Target: DUF1801 domain-containing protein from a Chitinophagaceae bacterium

Target sequence: MPGNVDAYLFTLTDPQQIIANRLRLLLFELVPEIQEKLSFNIPFYHYFGMFCYINAIPDGIDLGFCRGKDLVEEFPHLESRNRAIVASVTLYSLTDIYEKEVRAMIVAAALWNEEAKKKKIPMVKKMKPLKESSR

Starting binder: QEEEEEEEELEFARYLIERLARKATTEEEKKVAARLSEALANGLFNSAVPEEDYQYLTRQLRQ

Backbone model:
């Protein structure tokens, strides 16, 4: 049985709880066919593959997009830092959702997931083996 | 569909575990990385991972 996102959200304190609940509503509003499950003990969302996740941080929420690195040039508040595929936006209030253009991020990420799936672009790029044969 | 989704999630888990292993500095982090790597290799990741270990993976999502 899939994990219980309702239980996860219930355990959060504010401001994490109110932000996370709003993001959940926005995700279903903007991407009606999105699928929700608990992965790695946090809410993950699937739409043409792995799509995004809601991760609690001190005093806020990190909304991460699994193909987010491909979107960072379009969205100044979307940050990839040292992460190879994901990029996330950090939210400390409901106002941040508006000010950091989260609605637009969700729509753009959904369109990209659909296109990437159609073009067969893998989410996780193959890395060279850590150990090479010594032959 | 469901098989394809599960495979993608396991590949994402592998990515996070490999990041954890590369960045591990404390003995606890190294033990967790080894434990998660073994669970993944044995096909037990979804069934045998202690709940406290997941926080080490979600930290990789923030770094």
């Amino acid at each position: 049985m899939p994990g219980n996102v309702d239980a996860y959200l219930f355990t959060l304190t504010d401001p994490q709880q109110i932000i996370a609940n709003r993001l959940r509503l926005l995700l279903f509003e903007l991407v009606p066919e999105i699928q929700e499950k608990l992965s790695f003990n946090i809410p993950f969302y699937h739409y043409f593959g792995m799509f995004c996740y809601i991760n609690a941080i001190p005093d806020g929420i990190d909304l991460g997009f699994c193909r987010g690195k491909d979107l960072v040039e379009e969205f100044p508040h979307l940050e990839s830092r040292n992460r190879a595929i994901v990029a996330s936006v950090t939210l400390y209030s409901l106002t941040d959702i508006y000010e950091k253009e989260v609605r637009a991020m969700i729509v753009a990420a959904a369109l990209w997931n659909e296109e990437a799936k159609k073009k067969k672009i893998p989410m996780v790029k193959k890395m060279k083996p850590l150990k090479e044969s010594s032959r | 569909q469901e098989e394809e989704e599960e495979e993608e999630e396991l590949e994402f888990a592998r990515y996070l575990i490999e990041r954890l292993a590369r960045k591990a500095t404390t003995e606890e982090e190294k033990k967790v990385a080894a434990r998660l790597s073994e669970a993944l290799a044995n096909g037990l990741f979804n069934s045998a991972v202690p709940e406290e270990d997941y926080q080490y993976l979600t930290r990789q999502l923030r770094q």

All structures and binding outcomes here are computed predictions, untested by experiment.

## Round 1

What's the verdict on E8A, E9D and F12D?

Prediction: Unfavorable, with far weaker binding and no reliable pose. In the starting design, these first-helix residues all touch the target's Met50, and Phe12 also nestles among its Phe40, Phe44, Ile85, Val86 and Met123. A charged aspartate probably suits that oily pocket badly, though the mutations cannot be judged separately. The start remains the incumbent.

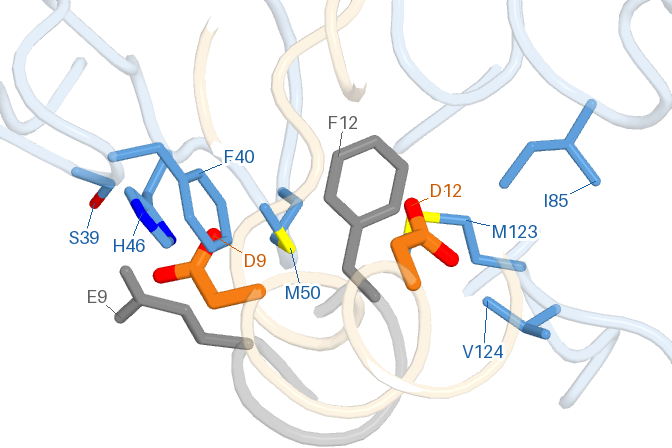
F12D and E9D overlaid on the earlier pose near target Phe40 and Met50, with old side chains gray, new ones orange and target residues blue. Only one of the repeated predictions is pictured each time, with dashes for its possible hydrogen bonds; a bond that most other predictions lack is treated as absent in the text.

## Round 2

Claim: the R22F, R62K variant binds better than the incumbent. Agree or disagree?

Prediction: Disagree; it binds worse. Position 22 makes no lasting contact either way. In the fourth helix, Arg62 rests against the target's Ile57, whereas Lys62 hydrogen-bonds to its Thr90 and approaches its Arg81. Repulsion between those positive charges may contribute. Both mutations are dropped.

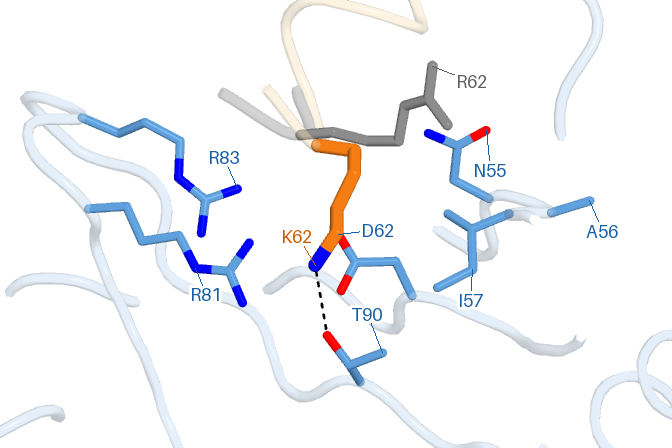
R62K with target Ile57, Arg81 and Thr90.

## Round 3

Should I expect Y15F, R19M and L57V to boost binding?

Prediction: No, expect a decline. Tyr15 and Arg19 hydrogen-bond to the backbone of the target's Ala84 and Asn82, respectively. Phenylalanine and methionine lack the polar groups to do so, a plausible cost. Val57 still meets the target's Phe40, as leucine does. The incumbent stays.

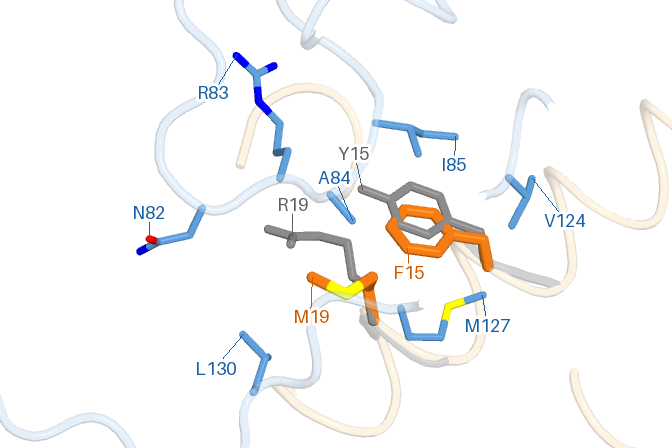
Y15F and R19M with target Asn82, Arg83 and Ala84.

## Round 4

Would E9D, F12Y and A13G be expected to raise or lower binding?

Prediction: Lower it sharply, leaving no credible pose. Aspartate shortens the side chain that reaches the target's Lys37 and Ser39, tyrosine brings a hydroxyl to the oily pocket, and glycine removes a methyl group that touches its Phe40. Any of these could matter, and none is kept.

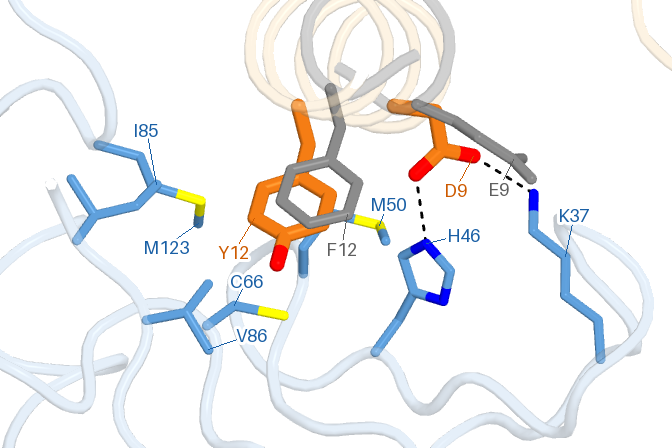
F12Y and E9D with target Lys37, Met50 and Val86.

## Round 5

How does the T58V variant bind compared with the incumbent?

Prediction: More tightly. Both residues lie against the target's Ile42 from the fourth helix. Valine swaps threonine's hydroxyl for a methyl group, probably a better match for that nonpolar neighbor, even though a backbone hydrogen bond to the target's Asn55 disappears. This becomes the incumbent.

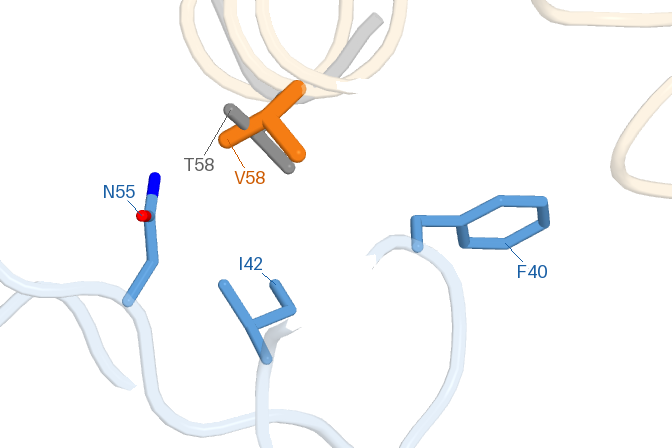
T58V with target Phe40, Ile42 and Asn55.

## Round 6

What's the verdict on E5R, E18Q and A39L?

Prediction: Favorable; binding improves. Glu5 only grazes the target's His46, while the longer Arg5 lies along both that residue and its Gln35. Gln18 brushes the target's Met127, and Leu39 makes no lasting contact. The binder's Glu8 also trades contact with the target's Gly49 and Met50 for a salt bridge to its Lys117. Credit cannot be divided, and all three mutations carry forward.

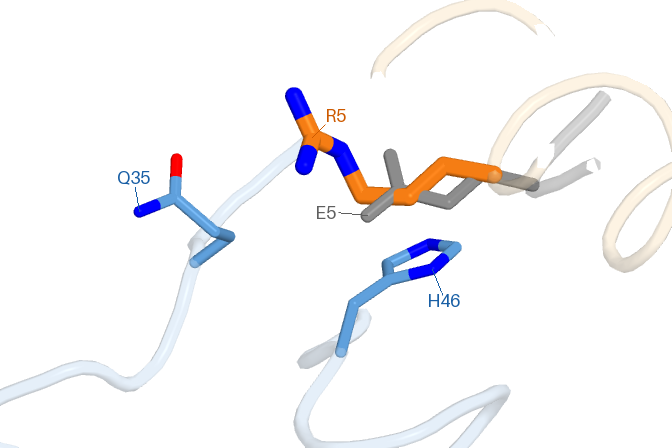
E5R with target Gln35 and His46.

## Round 7

Claim: the E9V, F45E variant is the better binder. Agree or disagree?

Prediction: Disagree; it binds far worse, with no dependable pose. Valine cannot make Glu9's polar bonds to the target's Lys37 and Ser39. Glutamate puts a charge where the third helix's Phe45 meets the target's Phe40. Either change could be responsible, and both are discarded.

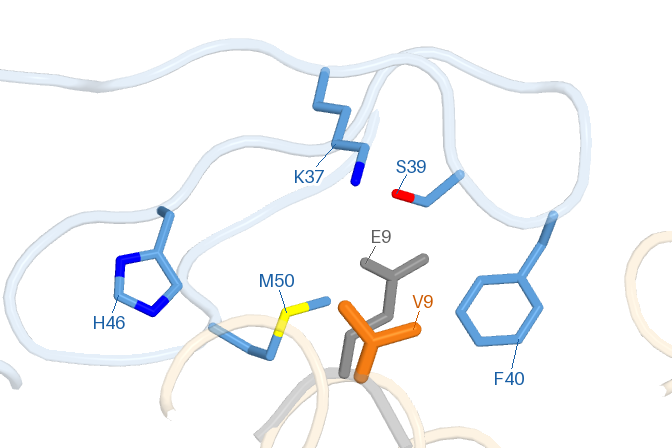
E9V with target Lys37, Ser39 and Met50.

## Round 8

Should I expect N46L to boost binding?

Prediction: No, expect little change. Neither residue at this third-helix position holds on to the target, so the added nonpolar surface apparently has no partner. The binder keeps Asn46.

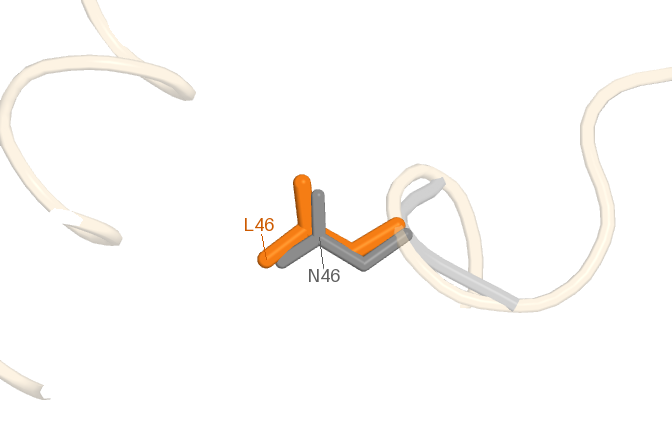
N46L, with no target residue near enough to draw.

## Round 9

Relative to the incumbent, would F12Y and L61I raise or lower binding?

Prediction: Lower it, most likely. Tyr12 stays in the pocket but loses the target's Ile85. Ile61 gains the target's Phe40 and Ile42 but lacks Leu61's backbone hydrogen bond to its Arg83. The binder's Tyr15 and Arg19 also lose their hydrogen bonds, suggesting that the new shapes unsettle the surrounding fit. The incumbent holds.

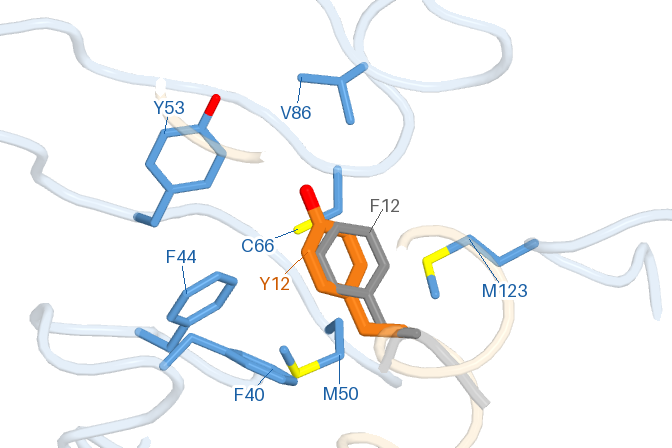
F12Y with target Phe40, Phe44, Met50 and Met123.

## Round 10

How does the E11Y, Q18W variant compare with the incumbent?

Prediction: It binds far more weakly. On the first helix, Tyr11 keeps glutamate's contact with the target's Val124 and adds a hydrogen bond to that residue's backbone. Trp18 leans more fully on the target's Met127. The binder's Arg19 loses its bond to the target's Asn82, but the contacts hardly explain so large a drop. Neither mutation is kept.

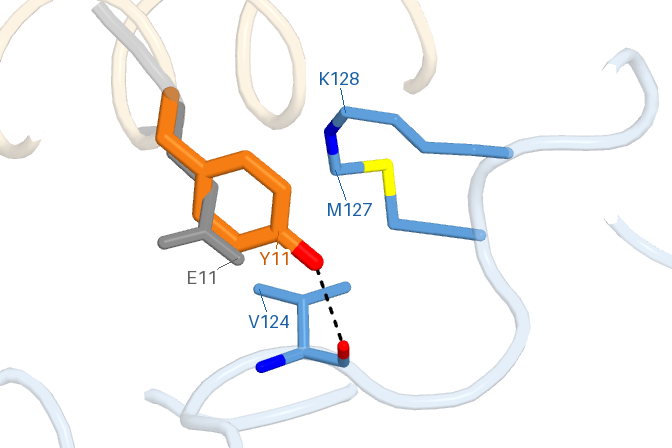
E11Y with target Val124, Met127 and Lys128.

## Round 11

What's the verdict on R5Q, A13L and R19I?

Prediction: Unfavorable, with far weaker binding and an uncertain pose. The mutations shorten the side chain beside the target's Gln35 and His46, add bulk against its Phe40, and remove the group that bonds to its Asn82. Crowding at position 13 is one possible cause. The incumbent stays.

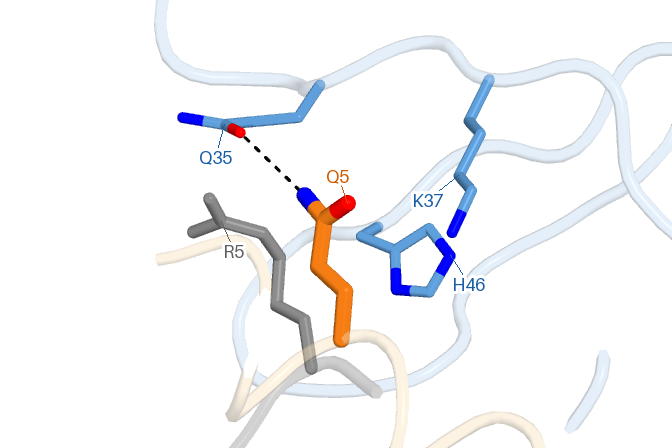
R5Q with target Gln35, Lys37 and His46.

## Round 12

Claim: the Q1N, E51P, R59K variant binds better than the incumbent. Agree or disagree?

Prediction: Agree, it binds better. Positions 1 and 59 have no lasting target contact before or after. Glu51 hydrogen-bonds to the target's Asn41, and Pro51 does so through the backbone. Proline may steady this early part of the fourth helix, though its effect is not isolated. All three mutations carry forward.

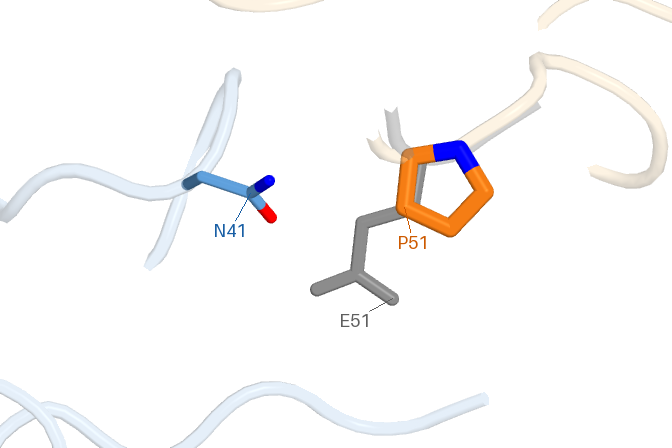
E51P with target Asn41.

## Round 13

Should I expect Q63M to boost binding?

Prediction: No, expect about the same. Glutamine and methionine alike only skim the target's Asn82 and Arg83 from the binder's tail, probably too lightly to matter. Gln63 stays.

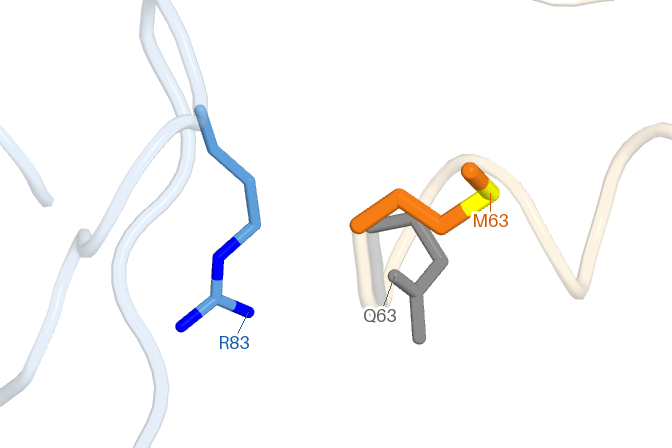
Q63M with target Arg83.

## Round 14

Would R5E, Q18E and P51E be expected to raise or lower binding?

Prediction: Lower it, most likely. These mutations restore three starting glutamates. Position 5 loses the target's Gln35 and His46, and the binder's Glu8 leaves the target's Lys117 for its Gly49 and Met50, reversing the shift of round 6. Glu51 still bonds to the target's Asn41, and position 18 makes no lasting contact. The incumbent's trio appears useful as a group and is retained.

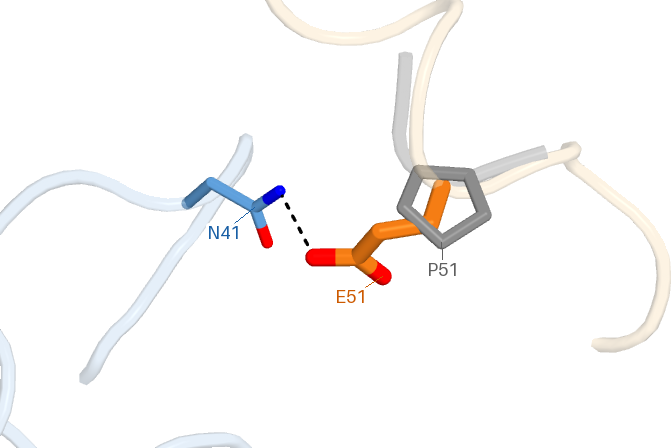
P51E with target Asn41.

## Round 15

How does the E4A, R5N, A13G variant bind compared with the incumbent?

Prediction: Far more weakly. Ala4 forfeits the salt bridge to the target's Lys117, Asn5 reaches its His46 but not its Gln35, and Gly13 scarcely meets its Phe40. These losses along the first helix may add up, and glycine could also loosen the helix. All are dropped.

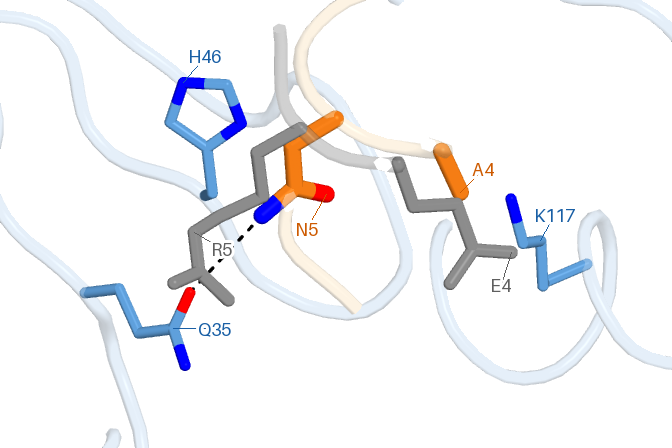
R5N and E4A with target Gln35, His46 and Lys117.

## Round 16

What's the verdict on K23A?

Prediction: Neutral; binding is essentially unchanged. Neither residue at this first-helix position engages the target consistently. The binder's Pro51 loses its bond to the target's Asn41 at no evident cost, so that bond may be dispensable. Lys23 stays.

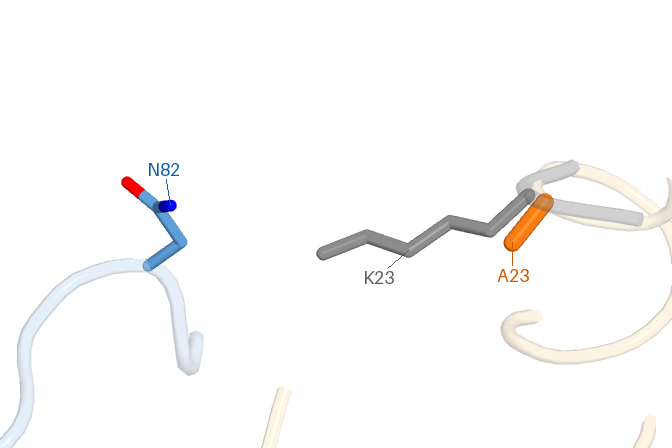
K23A with target Asn82.

## Round 17

Claim: the E11A variant is the better binder. Agree or disagree?

Prediction: Disagree; it binds worse. Glu11 lightly touches the target's Val124 and Lys126, while alanine brushes only Val124. The binder's Phe12 also loses the target's Cys66. Attraction to Lys126 may help, but such faint contacts leave the reason uncertain. Glu11 is kept.

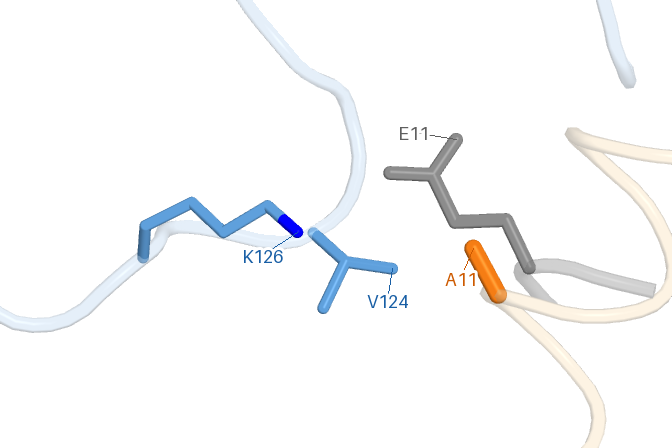
E11A with target Val124 and Lys126.

## Round 18

Should I expect E9R and L44E to boost binding?

Prediction: Yes, a boost is likely. Arg9 gives up glutamate's bonds to the target's Lys37 and Ser39, lying instead against its Met50 and, despite the like charge, Lys37. The binder's Glu6 now forms a salt bridge with Lys37, and its Glu8 bonds to the target's His46, which may compensate. Position 44 makes no lasting contact either way, though an indirect contribution remains possible. Both mutations are kept.

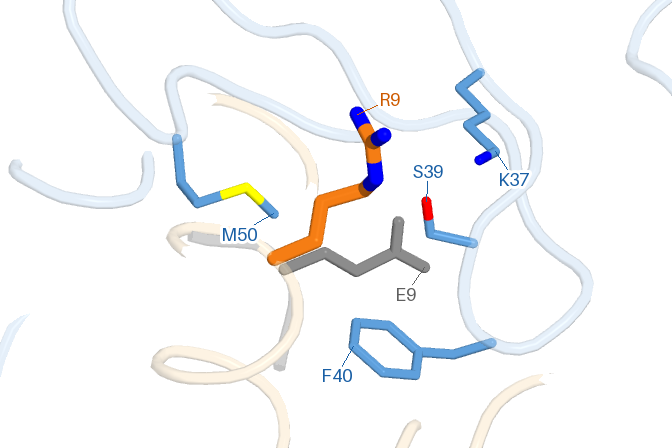
E9R with target Lys37, Ser39 and Met50.

## The resulting design

The round 18 variant is the best overall, with a confidently modelled interface and far better predicted binding than the start. It carries Q1N, E5R, E9R, E18Q, A39L, L44E, E51P, T58V and R59K.

Final binder: NEEEREEERLEFARYLIQRLARKATTEEEKKVAARLSELLANGEFNSAVPPEDYQYLVKQLRQ

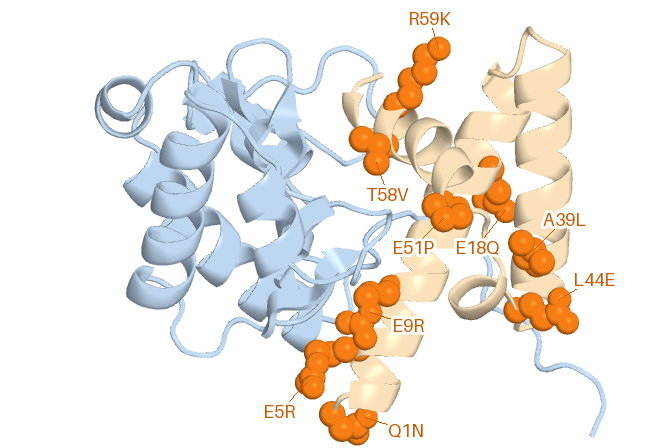
The final complex, with the target pale blue, the binder pale orange and side chains that differ from the start as orange spheres.

## What the predictions favor

The predictions favor a nonpolar center. The binder's Phe12 fills the pocket lined by the target's Phe40, Phe44, Met50 and Met123. Binder residues Ala13, Leu16, Phe45, Tyr54 and Leu57 surround the target's Phe40, while Tyr15 covers its Ala84, Ile85 and Val124, and Leu61 meets its Phe44 and Tyr53. Valine at 58, against the target's Ile42, is the only gain traced to a single mutation.

Around that center, they favor acidic binder residues at 2 and 6 for the target's Lys37, at 4 and 8 for its Lys117, and at 11 near its Lys126. Long arginines at 5 and 9 and proline at 51 belong to improved designs, though each arrives with other mutations.

They argue against alanine at 11 and, less certainly because these are tested only in combinations, against polar groups at 12 or 45, resizing Ala13, shortening position 9, replacing Arg19 with a nonpolar residue, and large aromatics at 11 and 18. The substitutions tried at 23, 46 and 63 offer no predicted gain.